The target is ClpS, the bacterial ATP-dependent Clp protease adapter protein.

Target sequence: MSKQNLEEIIQTGIADTELSTEISTAIKRPRKYKVLLLNDDYTPMDFVVEVLKHFFHLNEEVAIQVMLQVHFQGKGVCGVFTRDIAETKVALVNEYARMNQHPLLSSMEPE

Starting minibinder sequence: NNNKMSNLALVAFPMERVRRVKEELLDEGKLSPEEVERIAQEMLERHLAAFAEMAGLSPEEIERLKRRAAAQ

Predicted structure:
Amino acid sequence: MSKQNLEEIIQTGIADTELSTEISTAIKRPRKYKVLLLNDDYTPMDFVVEVLKHFFHLNEEVAIQVMLQVHFQGKGVCGVFTRDIAETKVALVNEYARMNQHPLLSSMEPE
Amino acid sequence: NNNKMSNLALVAFPMERVRRVKEELLDEGKLSPEEVERIAQEMLERHLAAFAEMAGLSPEEIERLKRRAAAQ
Repeated sequence: MSKQNLEEIIQTGIADTELSTEISTAIKRPRKYKVLLLNDDYTPMDFVVEVLKHFFHLNEEVAIQVMLQVHFQGKGVCGVFTRDIAETKVALVNEYARMNQHPLLSSMEPE
Repeated sequence: NNNKMSNLALVAFPMERVRRVKEELLDEGKLSPEEVERIAQEMLERHLAAFAEMAGLSPEEIERLKRRAAAQ
């Protein structure tokens, strides 16, 4: 990519994250994503801990520590995965939460 | 529950989870009651230390909350 072409991409609003993703793909290094849980006012603490243990294989102690992060910091990191795995975990957690009638929300963001 | 979780509830929660682990270990029958109690106490101390750090509570406040939670 020429310097002029790169400058045009930057000027059209391509964020550093998007450029970093493209570079990682070009050199065949998989981009990693954090999977998060977001705090809400209704999901029971027990449910959050069980989600962390079941879907992210965290032990009891670590799961409670992440649940406390969610409560006090608004969000907590459940793990870091390649894009496809992260998307799958987000979808499975959100589906499971809805099946159990809880508003718990999982999301992902680049590492 | 996550919503307006009081400091009392935040301390009571790990106490109840540790109690369940203790009962499970006793039911398995592979460890002596003394070893089960040691494991449970160490686990509770680590949980409460994490809570105290994130909530900004002193050791004295945590101990007071533990006593209140145990009285329920």

All structures and binding outcomes here are computed predictions, and none is measured in an assay.

## Step 1: Ala9 to Glu

As a variant of the starting design, Ala9 to Glu is predicted to be a stronger binder. In the binder's first helix, alanine and glutamate alike only graze target Met45. Elsewhere, binder Arg17 loses its salt bridge to target Glu50, so the contacts do not explain the gain. This variant becomes the running best.

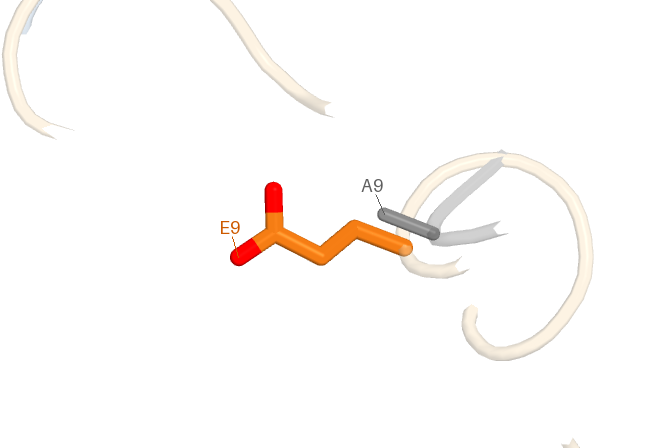
Ala9 to Glu, with the old side chain gray and the new one orange; target residues, blue in close-ups, are too distant to be drawn here. Dashes in these pictures mark polar contacts in a single prediction; the text counts only contacts that most of the models share.

## Step 2: Arg20 to Asn

With Arg20 to Asn in place, the binder is expected to bind far worse. Arg20, in the first helix, forms a salt bridge with target Asp46, whereas asparagine makes no lasting contact with the target. The shorter, neutral side chain presumably lacks both the reach and the charge for this carboxylate. Arg20 stays.

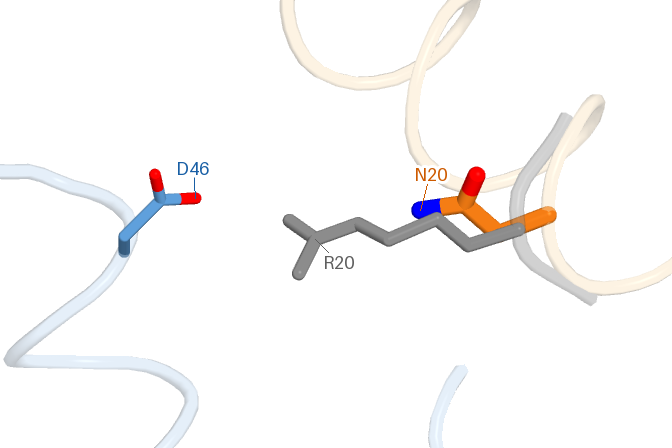
Arg20 to Asn, shown with target Asp46.

## Step 3: Leu10 to Ser

The Leu10 to Ser variant's modelled engagement with the target fades sharply. Leucine rests against target Met45, His71 and Phe72 from the first helix; with serine, the binder cannot be placed reliably. A small hydroxyl side chain probably leaves this largely nonpolar patch uncovered. The running best keeps Leu10.

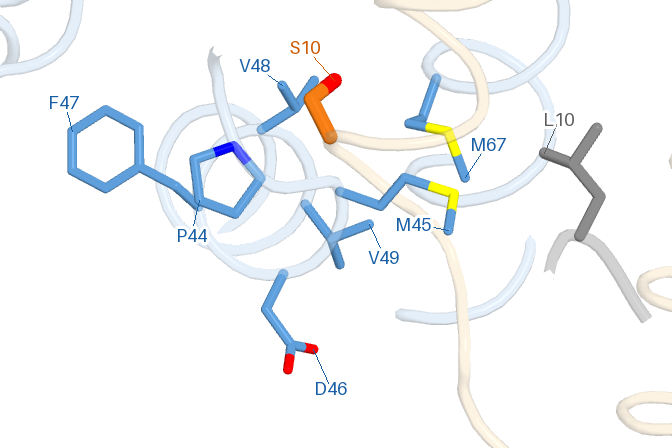
Leu10 to Ser, laid onto the earlier design's pose, with target Pro44, Met45, Asp46, Phe47, Val48, Val49 and Met67.

## Step 4: Arg17 to Lys

Predicted affinity for the Arg17 to Lys variant drops steeply. This first-helix arginine forms salt bridges with target Asp46 and Glu60 and lies against Val49, Glu60 and Ile64, despite the like charge of target Lys53 nearby. Lysine keeps the positive charge but yields no dependable binding geometry. The likely requirement is arginine's broad guanidinium group, which can span separate carboxylates more readily than a single amine. Arg17 is retained.

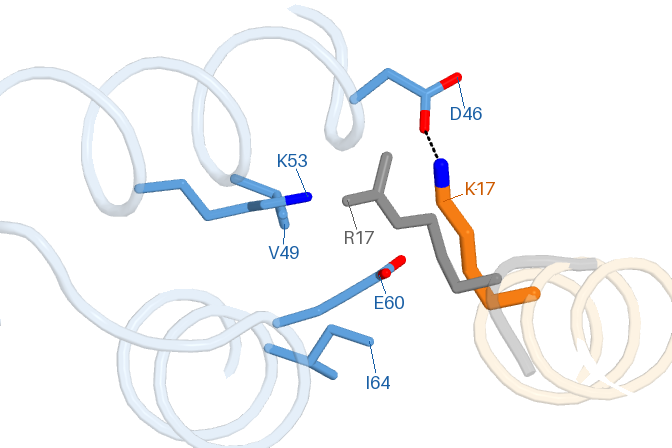
Arg17 to Lys among target Asp46, Val49, Lys53, Glu60 and Ile64.

## Step 5: Arg46 to Glu

As a variant of the running best, Arg46 to Glu is computed to be a far weaker binder. Arg46, in the binder's second helix, leans on target Glu61 and forms a salt bridge with it. After the charge reversal, the binder's position is uncertain, plausibly because an attractive pair gives way to neighboring negative charges. The substitution is dropped.

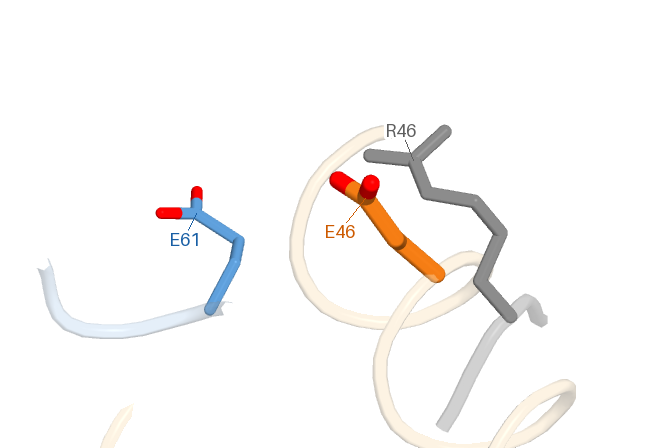
Arg46 to Glu, shown with target Glu61.

## Step 6: Ala55 to Met

With Ala55 to Met in place, the binder is predicted to bind about as well as before. Both side chains meet target Phe72 from the second helix. Binder Arg17 regains its salt bridge to target Glu50, while binder Phe51 loses contact with Phe72. The larger residue seems to redistribute contacts without a net benefit, and the running best keeps Ala55.

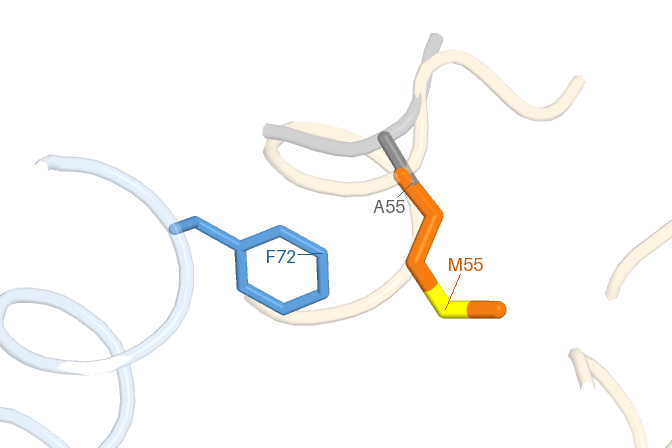
Ala55 to Met beside target Phe72.

## Step 7: Phe13 to Tyr

The Phe13 to Tyr variant's computed engagement with the target remains roughly steady. Either ring, projecting from the first helix, sits against target Met45, Asp46, Val49 and Met67. Tyrosine adds a hydrogen bond to Asp46, while binder Arg17 loses contact with target Val49. The new bond may only repay that loss and the cost of taking a hydroxyl out of water. Phe13 stays.

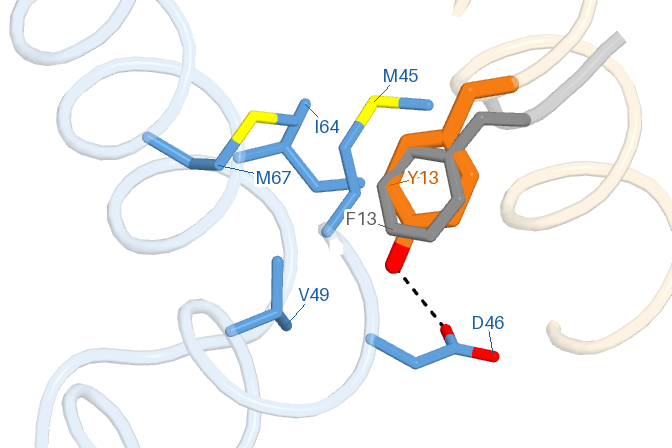
Phe13 to Tyr with target Met45, Asp46, Val49, Ile64 and Met67.

## Step 8: Phe13 to Pro

Predicted affinity for the Phe13 to Pro variant falls a long way. Phenylalanine covers target Met45, Asp46, Val49 and Met67, but the proline variant has no trustworthy placement. Proline removes the aromatic ring and also lacks the backbone NH that a helix uses for hydrogen bonding, so lost packing and a distorted first helix could both contribute. The running best is unchanged.

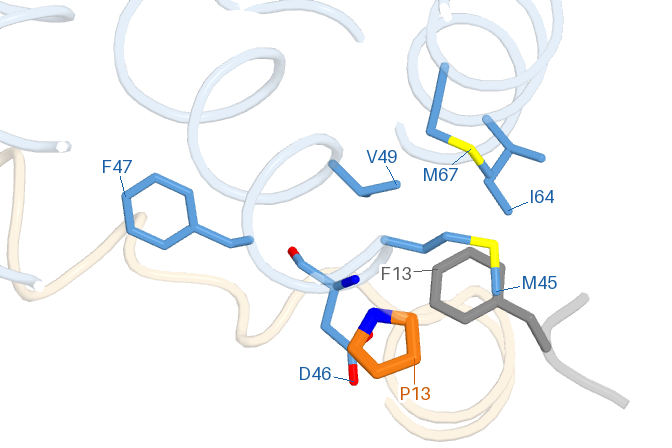
Phe13 to Pro, laid onto the earlier design's pose, with target Met45, Asp46, Phe47, Val49, Ile64 and Met67.

## Step 9: Phe51 to Trp

As a variant of the running best, Phe51 to Trp is expected to be a much weaker binder. Phe51 contacts target Phe72 from the second helix, and with tryptophan the prediction settles on no clear arrangement of the complex. The bulkier indole may not fit between this helix and the target. Tryptophan is not carried forward.

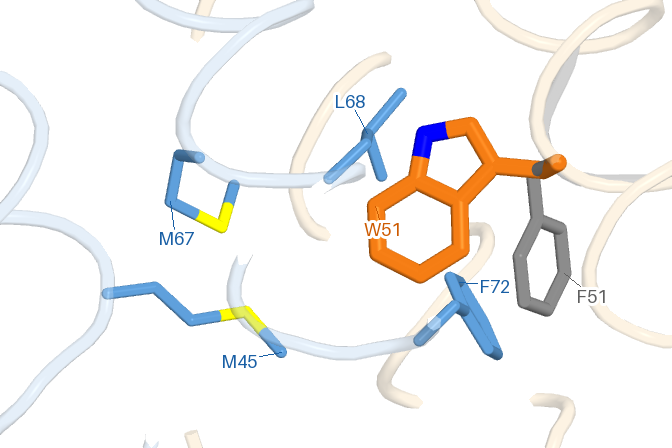
Phe51 to Trp with target Met45, Met67, Leu68 and Phe72.

## Step 10: Phe51 to Leu

With Phe51 to Leu in place, the binder is predicted to bind better. In the running best, phenylalanine contacts only target Phe72, whereas leucine meets both Leu68 and Phe72. Binder Asn3 also comes to rest against target Asp41, and binder Arg17 recovers its salt bridge to target Glu50. A smaller hydrophobic side chain may let the whole binder seat more closely. Leu51 joins Glu9 in the running best.

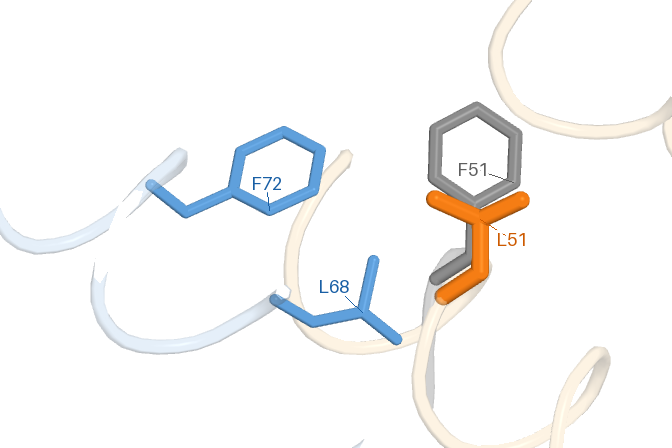
Phe51 to Leu beside target Leu68 and Phe72.

## Step 11: Arg46 to Asn

The Arg46 to Asn variant's predicted engagement with the target weakens greatly. Asparagine still hydrogen-bonds to target Glu61, but arginine's salt bridge and packing there are gone, and binder Asn3 no longer rests against target Asp41. Together with step 5, this suggests that the site needs a long, positive side chain and that a neutral hydrogen bond is insufficient. Arg46 stays.

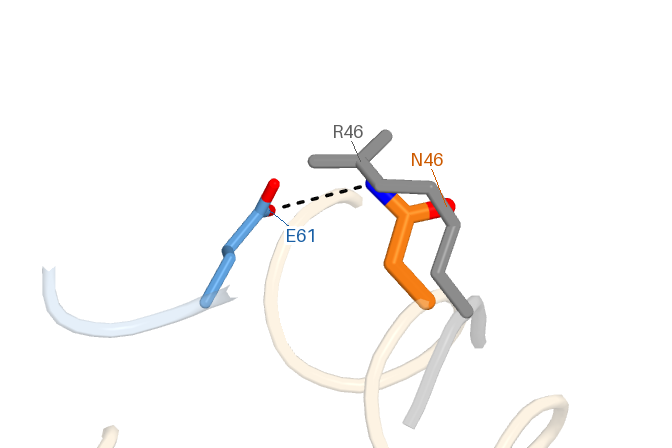
Arg46 to Asn, shown with target Glu61.

## Step 12: His47 to Ile

Predicted affinity for the His47 to Ile variant goes up substantially. Both residues lie against target Glu61 and Ile64 from the second helix, but new packing appears elsewhere: binder Arg17 against target Glu60, and binder Met43 against target Glu61. Nonpolar isoleucine probably suits Ile64 and the carbon stem of Glu61 better than a polar imidazole does, letting the surrounding side chains close in. Ile47 enters the running best.

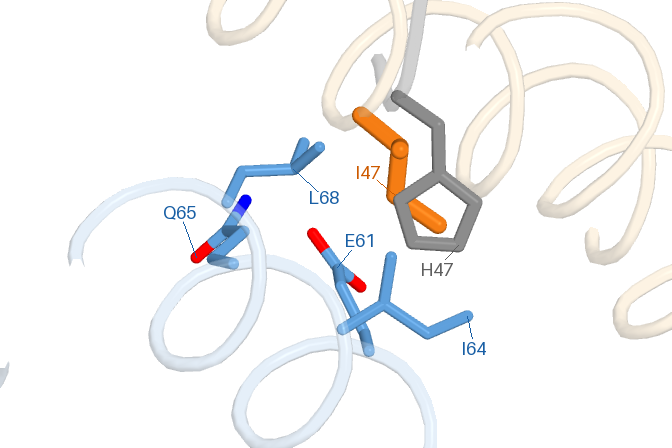
His47 to Ile with target Glu61, Ile64, Gln65 and Leu68.

## Step 13: Met5 to Phe

As a variant of the running best, Met5 to Phe is modelled as a far weaker binder. Met5, in the binder's N-terminal loop, nestles against target Met45 and His71; phenylalanine leaves the binding mode unresolved. Both are hydrophobic, so shape is the likely issue, with a flexible chain fitting where a rigid ring cannot. Met5 is retained.

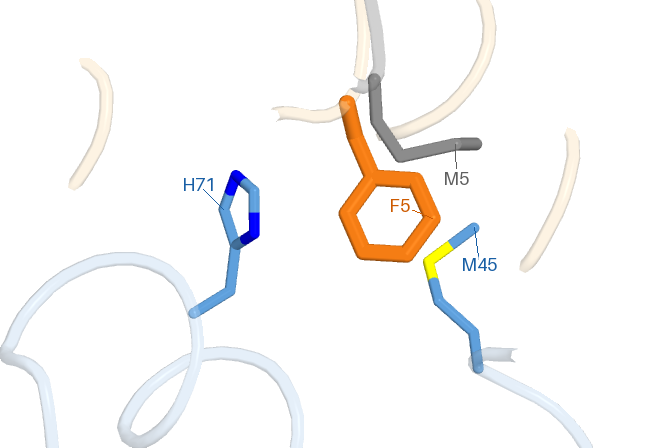
Met5 to Phe, laid onto the earlier design's pose, with target Met45 and His71.

## Step 14: Asn1 to Ile

With Asn1 to Ile in place, the binder is expected to bind about the same. At the tip of the N-terminal loop, asparagine lies against target Asn39, while isoleucine only brushes target Asp41. Binder Asn2 also loses its backbone hydrogen bond to target His71. These terminal contacts appear to count for little. The running best keeps Asn1.

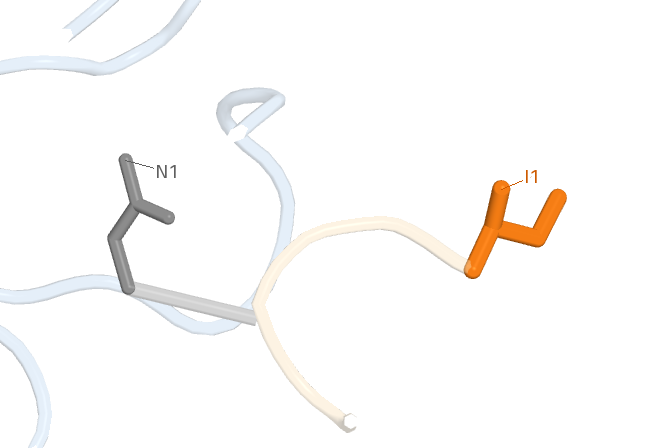
Asn1 to Ile, with the old binder laid onto the new pose and no target residue near enough to draw.

## Step 15: Phe13 to Ile

The Phe13 to Ile variant's modelled engagement with the target falls off sharply. Without the ring that covers target Met45, Asp46, Val49 and Met67, no reliable complex emerges. Since tyrosine is tolerated and neither isoleucine nor proline is, this site seems to need the reach and flat face of an aromatic ring, beyond hydrophobicity alone. Phe13 stays.

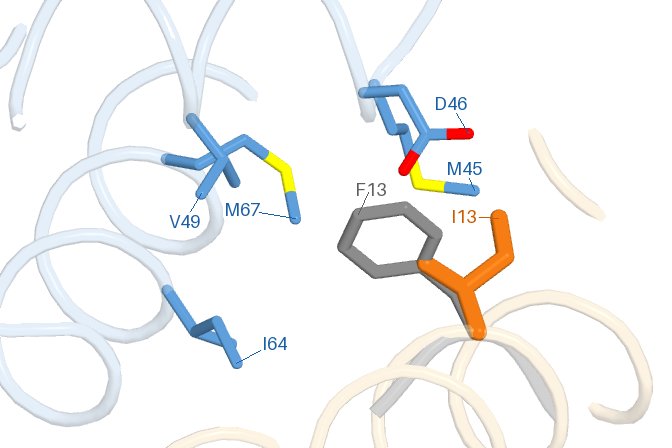
Phe13 to Ile, laid onto the earlier design's pose, with target Met45, Asp46, Val49, Ile64 and Met67.

## Step 16: Asn1 to Glu

Predicted affinity for the Asn1 to Glu variant stays about the same. Glutamate gives up the contact with target Asn39 and finds no consistent partner. Binder Asn2 loses its backbone hydrogen bond to target His71, and binder Asn3 its hydrogen bond to target Asp41. Again the chain's tip appears to contribute little, and the substitution is not kept.

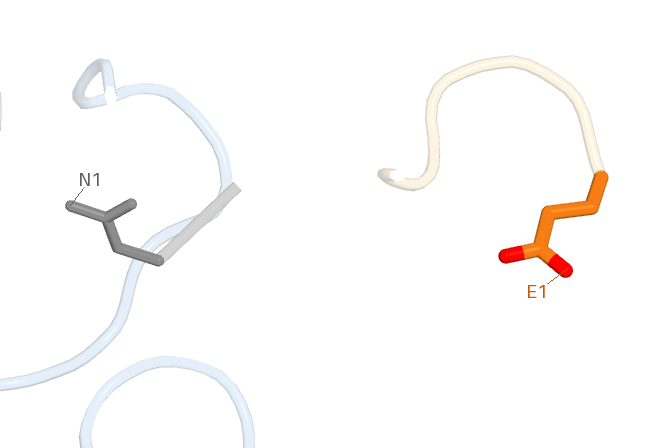
Asn1 to Glu, with the old binder laid onto the new pose and no target residue close enough to show.

## The best design and what ClpS wants

The best design overall comes from step 12 and carries Ala9 to Glu, Phe51 to Leu and His47 to Ile. It is predicted to bind far better than the start, and its interface is modelled with confidence.

Final sequence: NNNKMSNLELVAFPMERVRRVKEELLDEGKLSPEEVERIAQEMLERILAALAEMAGLSPEEIERLKRRAAAQ

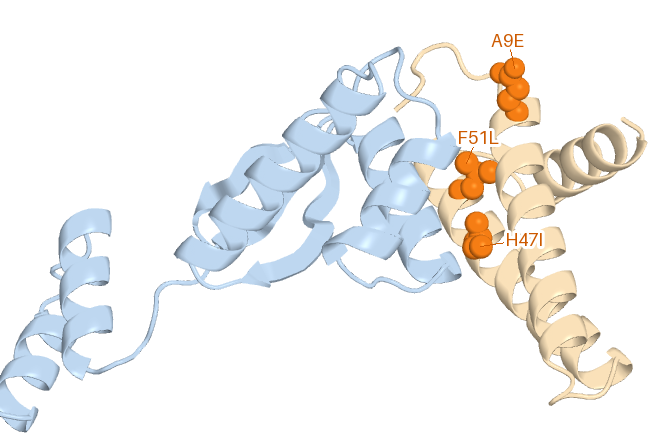
The whole final complex, with the target pale blue, the binder pale orange and the side chains that differ from the start as orange spheres.

The predictions favor a binder that pairs arginines with the target's acidic residues: Arg17 with Asp46, Glu50 and Glu60, Arg20 with Asp46, and Arg46 with Glu61. Lysine at binder position 17, asparagine at 20 or 46, and glutamate at 46 all cut predicted binding sharply.

They also favor closely fitted nonpolar side chains. The binder does best with flexible methionine at 5 and leucine at 10 against target Met45 and His71, and an aromatic ring at 13 against target Met45, Val49 and Met67. On the second helix, isoleucine at 47 suits target Ile64, and leucine at 51 suits target Leu68 and Phe72. Binder Met54 also covers that last patch, though no substitution tests it. The choices to avoid are phenylalanine at 5, serine at 10, proline or isoleucine at 13, and tryptophan at 51.

Binder positions 1 and 55 tolerate the substitutions tried without a predicted gain, and glutamate is favored over alanine at 9 for reasons the contacts do not reveal.